Shaping a nanobody against a Barnesiella aldolase

How does one binder cover a surface that is part charged and part oily? The site considered here, on 7,8-dihydroneopterin aldolase from Barnesiella, sets a helix rich in acidic side chains beside strands bearing aromatic rings. Acids are costly to bury without polar partners, while rings generally welcome nonpolar company. All the structures and outcomes that follow are computed predictions, and none has been measured.

The target sequence: MRTSIHIGALRFYAHHGVLPQEQKVGNYFKVETTLYTDFSRALVTDELTDTLNYAEVCQIISDEMAIPSRLLEHVAGRIINSLRSHYPQITGGRLIVTKEKPPIPGDIRDVSVIVEW

The starting nanobody: QLQLVESGGGLVQAGGSMRLSCAASGTILGYRMGWHRQAPGKQRELVARILSVRTYYDDSVKGRFTISRDNTKNTVYLQMNSLKVEDTAVYYCAARYALRVIPPDYYEYWGQGTQVTVSS

Folding the sequences together gives this model.
């Protein structure tokens, strides 16, 4: 049996970007993640201590999104490192960081970086 | 509506220590908490903030001030050591819900402040 927790896209206002205007004005971003962790015991016990608390995971994601990075790749790295450091029971996952309406000419709705580990 | 009440301010000699407390009227779980200060004639500035797991300090207080939180008591603390005359200000506790989609520097709830005066 393989178990995972999926957190659908959380939206943030943040200042990630290489352009000075991005860093000063900010933009909207989304973070979506799937985290592999063994919560097979919680299937039986119904105890919060037997699973990964996804409310806490959301707070950690929010912490990292509040700190500006130049690159989406870098903020993705910080999120993954923080989650793994605080929750050793995370054995792998997929993280998607999206910048909405990037400052690129054309009809581009968003750009995402995706990290699987 | 979260209400914040600061306490612990007063007069202290340079080199001394002081601990500020901020009592919240409800749960602070899920909130970013911060201490700001405003010296006479200056703009209010962020001194320290505590997220769920990270802390931030202004360079002028780093190594001297420590922010902490007790979620069971709905209280945030600012331990201020090695105080300097330039630390003299009104200190404000502030809070915002972490997952609200607003700029990260924005705080929604503010206390009325507590005066800290550092004499030479």
């Amino acid at each position: 049996m393989r178990t995972s927790i999926h957190i659908g896209a959380l939206r943030f206002y943040a200042h990630h970007g290489v352009l000075p205007q991005e860093q000063k004005v900010g933009n909207y971003f989304k973070v979506e993640t799937t985290l592999y962790t063994d919560f097979s015991r919680a299937l039986v016990t119904d105890e919060l201590t037997d699973t990964l608390n996804y409310a806490e995971v959301c707070q950690i994601i929010s912490d990292e999104m509040a700190i500006p990075s130049r690159l989406l790749e870098h903020v993705a790295g910080r999120i993954i490192n923080s989650l793994r450091s605080h929750y050793p029971q995370i054995t792998g996952g997929r993280l998607i960081v999206t910048k909405e309406k990037p400052p690129i000419p054309g009809d581009i709705r968003d750009v995402s970086v995706i990290v699987e580990w | 509506q979260l209400q914040l009440v600061e306490s612990g301010g007063g007069l202290v000699q340079a080199g001394g220590s002081m601990r500020l407390s901020c009592a919240a009227s409800g749960t602070i779980l899920g909130y970013r908490m911060g201490w700001h200060r405003q010296a006479p004639g200056k703009q209010r500035e962020l001194v320290a903030r505590i997220l769920s797991v990270r802390t931030y300090y202004d360079d002028s207080v780093k190594g001297r001030f420590t922010i902490s939180r007790d979620n069971t008591k709905n209280t945030v603390y600012l331990q201020m050591n090695s105080l300097k005359v330039e630390d003299t200000a009104v200190y404000y506790c502030a809070a915002r819900y972490a997952l609200r989609v607003i700029p990260p520097d924005y705080y929604e709830y503010w206390g009325q402040g507590t005066q800290v005066t550092v004499s030479s």

Residues are numbered sequentially along each chain, without an antibody scheme. At the outset, the binder's CDR2 loop lies against the acidic helix and its CDR3 reaches the strands. Each round makes replacements in the best binder so far, which I call the parent sequence.

The binder's V53, in CDR2, rests against target I60 and H86, and its backbone hydrogen-bonds to D63. Should I expect V53Y to boost binding? No, expect essentially no change, so valine stays. Tyrosine keeps the same partners, while binder R32 loses its bond to the backbone of target S62. The larger ring seems to add little.

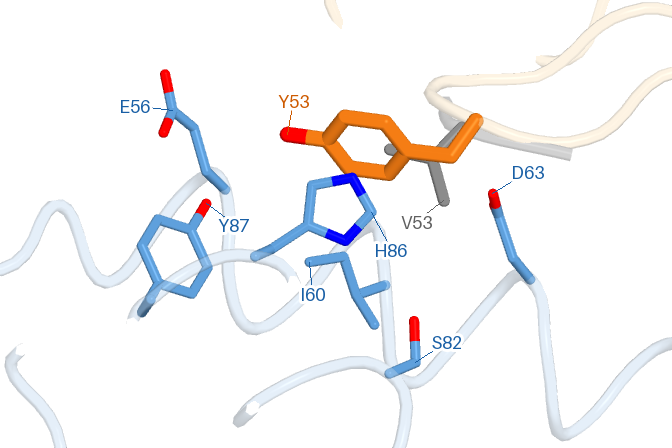
V53Y, with the old side chain in gray, the new one in orange, and target residues including I60, D63 and H86 in blue. The close-ups each come from a single predicted structure, whose polar contacts are dashed; the text follows the consensus of the predictions, so the two can differ.

In CDR3, L99 nestles against target F12 and C58. Would L99I make the binder better? Probably not; it looks worse. Isoleucine keeps those neighbors and adds target L10 and S62, but binder V101 loses touch with F12. Branching closer to the backbone may nudge the loop out of place, despite the extra contacts.

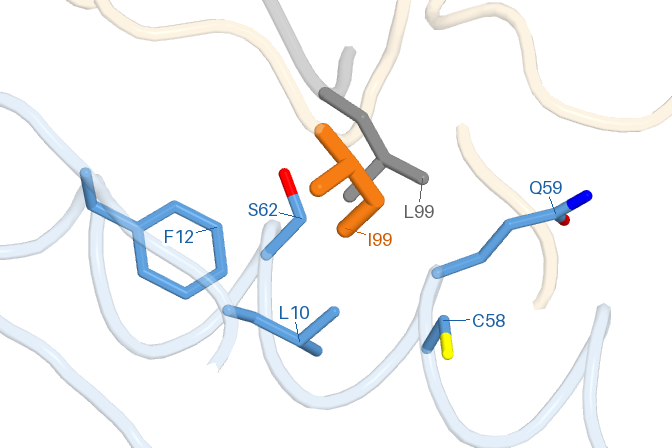
L99I among target L10, F12, C58 and S62.

Valine is another candidate for that leucine's place against target F12 and C58. Is L99V expected to be affinity-enhancing or affinity-reducing? Expected to be strongly reducing, and the binder can no longer be placed reliably. Valine branches early, like isoleucine, and is also shorter, which suggests that leucine's shape and reach both matter.

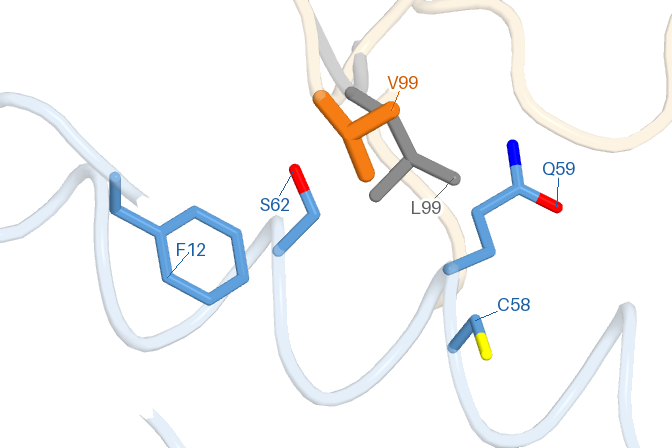
L99V beside target F12, C58, Q59 and S62.

Back in CDR2, L51 leans on target D63, while R54 lies along D63, E64 and I67 and forms a salt bridge with E64. Should I expect L51F with R54F to boost binding? No, expect a steep decline. No dependable arrangement emerges. Trading a complementary charge for oily rings beside acids is a plausible cause, though neither replacement can be blamed alone.

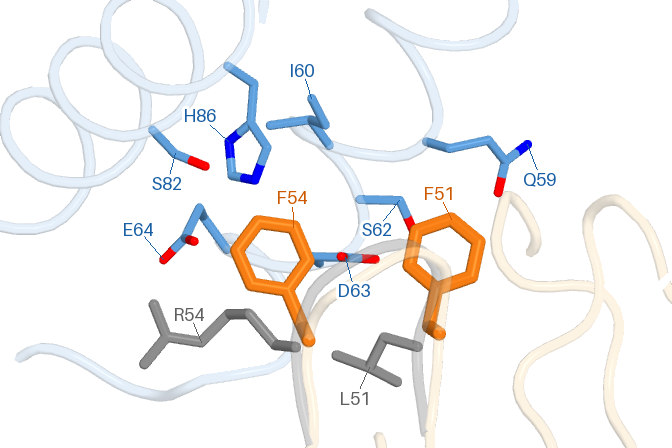
L51F and R54F laid onto the parent's pose, near target S62, D63 and E64.

The binder's G30, in CDR1, only grazes target Q59, and its I102, in CDR3, just brushes target Y13. Would G30Q with I102H make the binder better? Probably not; it looks far worse, and its position on the target becomes uncertain. Such faint contacts do not explain the loss, though either residue might help shape its loop.

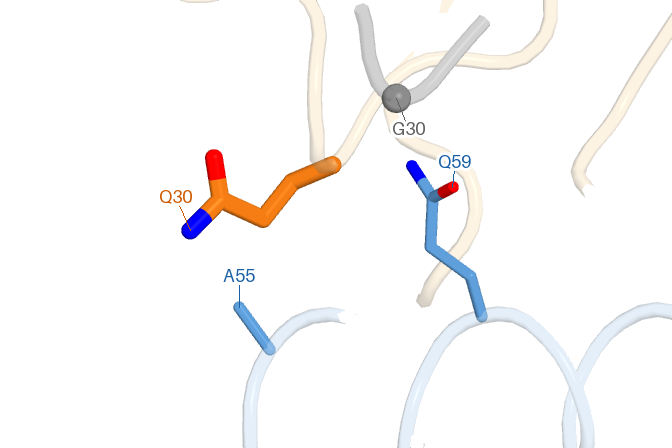
G30Q beside target A55 and Q59.

S52 in CDR2 touches target Q59 and hydrogen-bonds to D63 through both backbone and side chain. Is S52Y expected to raise affinity or lower it? Expected to raise it, and Y52 joins the parent sequence. Tyrosine gives up the side-chain bond, keeps the backbone one, and spreads across target E56, Q59 and I60. Covering more of the helix probably outweighs the lost bond.

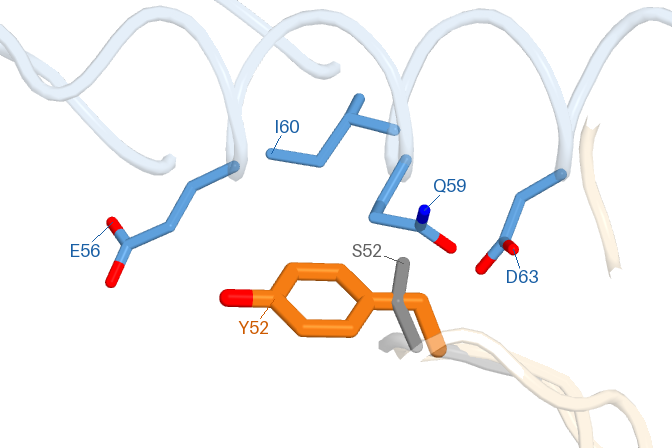
S52Y with target E56, Q59, I60 and D63.

In this parent, binder R54 bonds to target D63 through its backbone, touches I67 and pairs with E64, but also sits near the target's positive R78. Binder I102 still skims target Y13. Should I expect R54N with I102F to boost binding? No, expect a large decline, with no trustworthy pose. Asparagine would ease any repulsion from R78 but forfeit the salt bridge, and the new phenylalanine may carry its own cost.

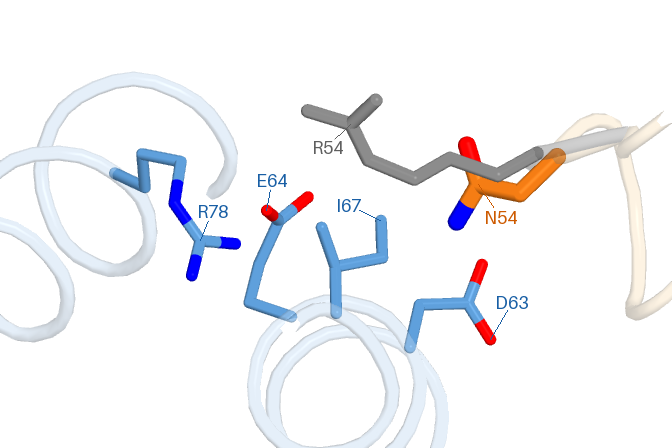
R54N laid onto the parent's pose, with target D63, E64, I67 and R78.

V101 in CDR3 sits against target R11, F12 and Y28, next to I102 and its light contact with target Y13. Would V101P with I102V make the binder better? Probably not; it looks worse. Both positions keep their partners, and CDR2 even gains contact with target S62 and D63. The contacts offer no explanation, but proline's constrained backbone or the smaller residue at 102 could unsettle the loop.

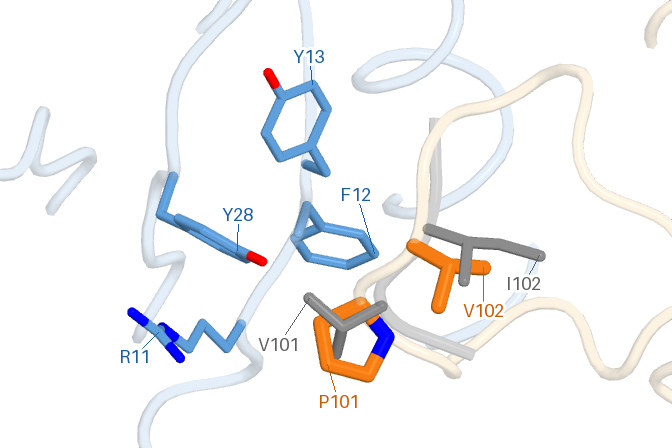
V101P and I102V with target R11, F12, Y13 and Y28.

Now take binder I102 alone, at the fringe of target Y13. Is I102T expected to be affinity-enhancing or affinity-reducing? Expected to be sharply reducing. Threonine brushes Y13 just as lightly, but binder L99 loses its contact with target C58. A smaller, more polar side chain here may change how the rest of CDR3 sits.

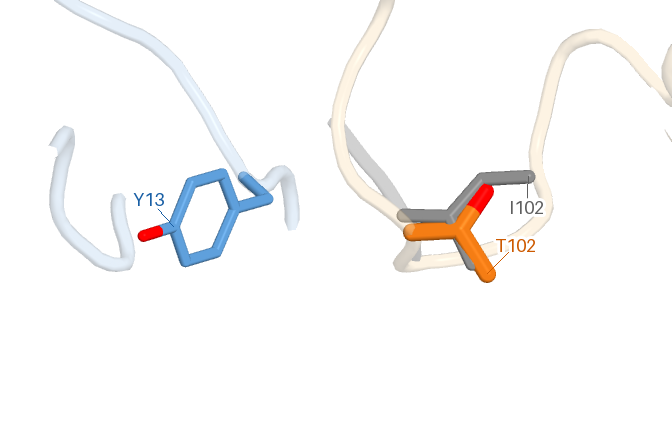
I102T next to target Y13.

With Y52 as its neighbor, binder V53 touches target H86 and keeps its backbone bond to D63. Should I expect V53Y to boost binding in this setting? No, expect a decline. Yet the tyrosine adds contact with target I60 and D63, plus hydrogen bonds to E64 and S82. Those bonds may not repay the cost of displacing water, and a replacement that looks neutral in one parent can be unfavorable in another.

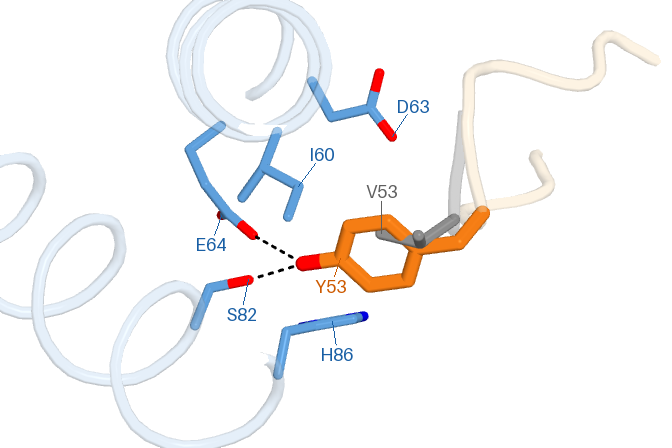
V53Y among target I60, D63, E64, S82 and H86.

R49 in CDR2 makes only glancing contact with target A66, and Y107 in CDR3 has no consistent target partner. Would R49I with Y107F make the binder better? Probably, yes, and both enter the parent sequence. Neither new residue holds a contact with the target, so the gain has no direct explanation at the interface. These more hydrophobic side chains might support the binder's own loops.

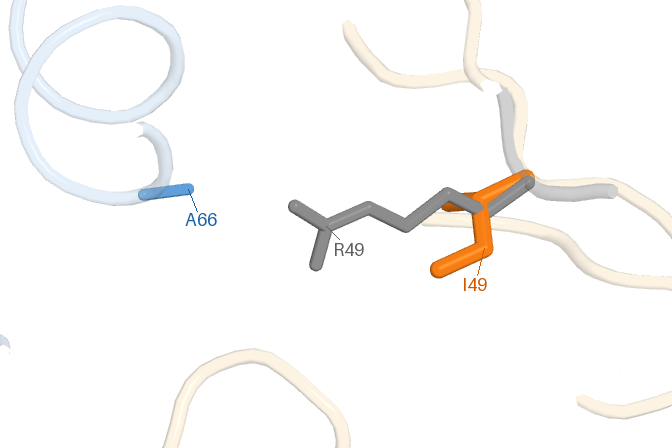
R49I near target A66.

Binder I49, which stays largely clear of the target, can be reverted while F107 remains. Is I49R expected to strengthen binding or weaken it? Expected to weaken it, so isoleucine stays. Arginine regains only its faint touch on target A66. This comparison shows that I49 contributes to the predicted gain, while leaving the value of F107 open.

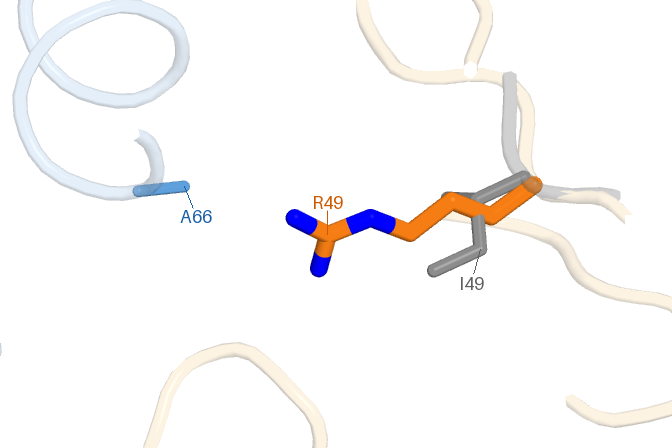
I49R near target A66.

In the updated parent, binder I102 still only grazes target Y13. Should I expect I102T to boost binding now? No, expect a decline again, though a less severe one. Threonine keeps the marginal contact, and nothing else at the interface visibly accounts for the drop. Isoleucine may be doing structural work within the binder.

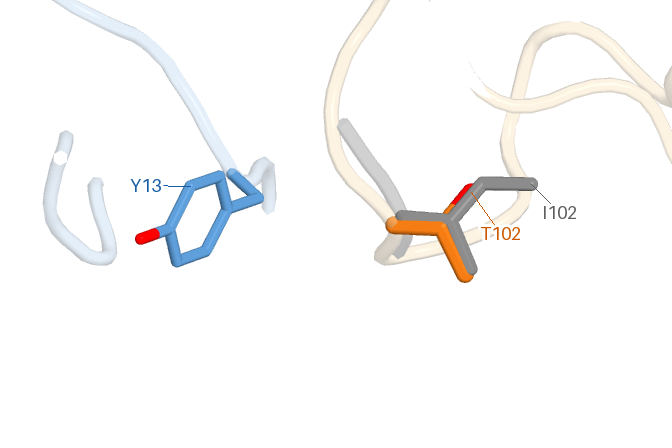
I102T beside target Y13.

Elsewhere in CDR3, the backbone of A98 hydrogen-bonds to target S62, and P104 rests on target H15 and A66. Would A98T with P104I make the binder better? Probably not; it looks much worse, and no convincing complex is predicted. Threonine could crowd the close backbone approach, or losing proline could loosen the loop. This round cannot separate the two.

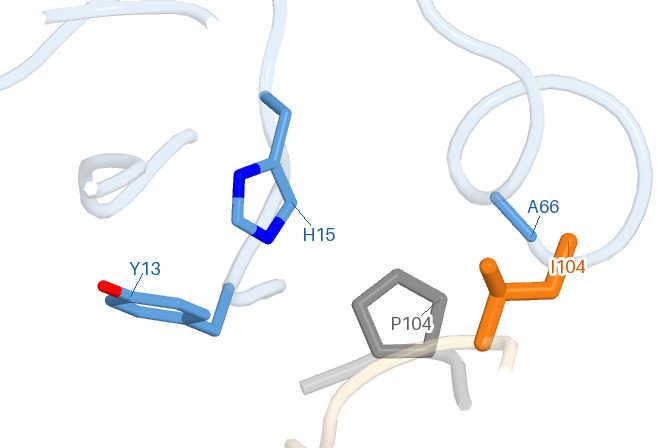
P104I with target Y13, H15 and A66.

R32 in CDR1 hydrogen-bonds to the backbone and side chain of target S62. Binder Y52 covers target E56, Q59 and I60, with its backbone bonded to D63. Is R32I with Y52L expected to enhance affinity or reduce it? Expected to reduce it greatly, leaving the binding geometry unresolved. The pair removes both a hydrogen-bonding side chain and a broad ring, and either loss could matter.

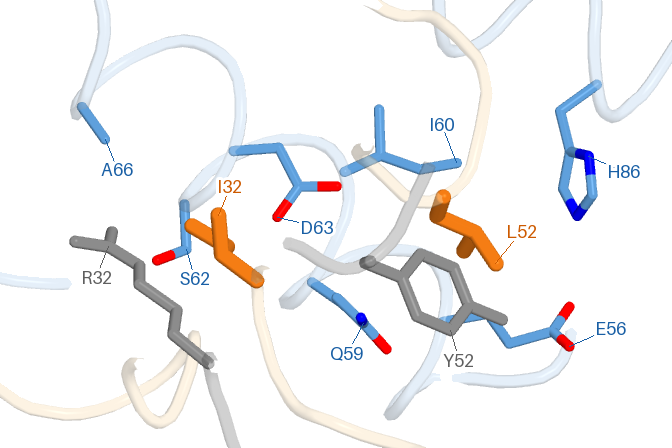
R32I and Y52L with target residues including E56, Q59, I60 and S62.

The binder's L51 still lies against target D63. Should I expect L51G to boost binding? Yes, a boost is likely, and G51 is carried forward. Glycine hardly reaches D63, but binder Y52 gains a hydrogen bond to target E56 and binder R54 settles against D63. Meanwhile, binder R32 loses its bonds to target S62. Removing an oily side chain beside an acid, and freeing the backbone, may let CDR2 fit the helix more closely.

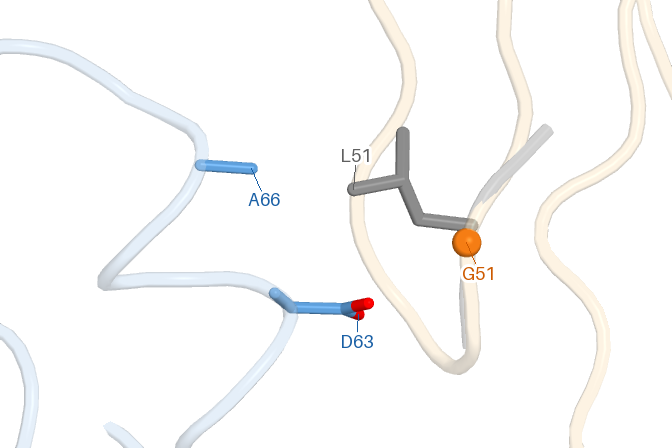
L51G beside target D63 and A66.

Binder G51 now just skims target D63, while Y52 spans E56, Q59 and I60 and bonds to E56 and D63. Would G51N with Y52H make the binder better? Probably not; it looks worse. Asparagine contacts D63 and binder R32 recovers its bonds to target S62. Histidine keeps Q59, I60 and the backbone bond but loses E56, and binder R54 no longer presses against D63. Renewed bulk at 51, the shorter ring at 52, or both may be responsible.

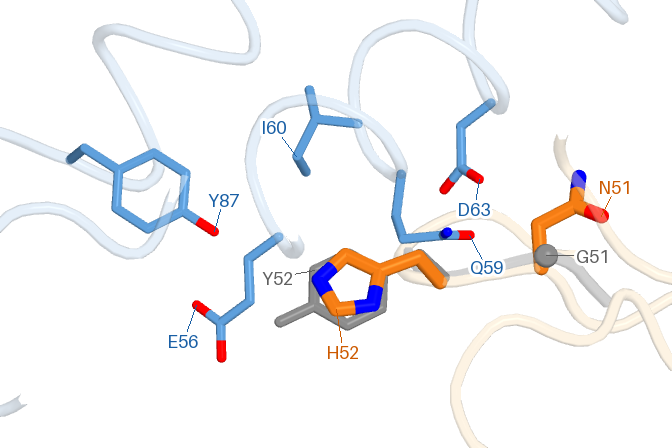
G51N and Y52H with target residues including E56, Q59, I60 and D63.

The best design overall carries R49I, L51G, S52Y and Y107F. It is predicted to be far better than the starting nanobody, and its interface is modelled with confidence.

Its sequence: QLQLVESGGGLVQAGGSMRLSCAASGTILGYRMGWHRQAPGKQRELVAIIGYVRTYYDDSVKGRFTISRDNTKNTVYLQMNSLKVEDTAVYYCAARYALRVIPPDYFEYWGQGTQVTVSS

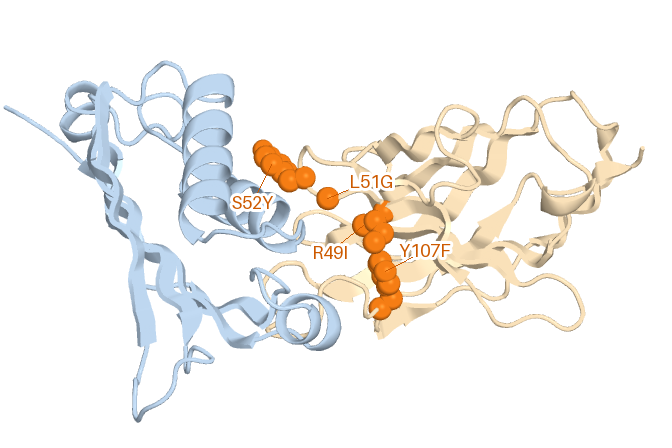
The final complex, with the target in pale blue, the binder in pale orange, and side chains that differ from the start as orange spheres.

So what does this target want? Along the acidic helix, the predictions favor a CDR2 whose backbone at positions 52 to 54 hydrogen-bonds to target D63. They prefer glycine at 51 and a tyrosine at 52 that covers target Q59 and I60 and bonds to E56. A compact valine at 53 suffices against target H86. Arginine at 54 supplies the salt bridge to target E64, although it is only ever replaced alongside another residue.

In CDR3, they favor keeping a closely fitted nonpolar surface. The binder's L99 meets target F12 and C58, its V101 meets R11, F12 and Y28, its P103 meets Y13, and its P104 meets H15 and A66, while the backbone of its A98 bonds to S62. Isoleucine is preferred at binder positions 49 and 102, despite little or no target contact.

The predictions argue against early-branching side chains at 99, threonine at 102, arginine at 49, and tyrosine at 53 beside Y52. They also caution against judging a replacement by its added contacts, since several variants here gain them and still look worse.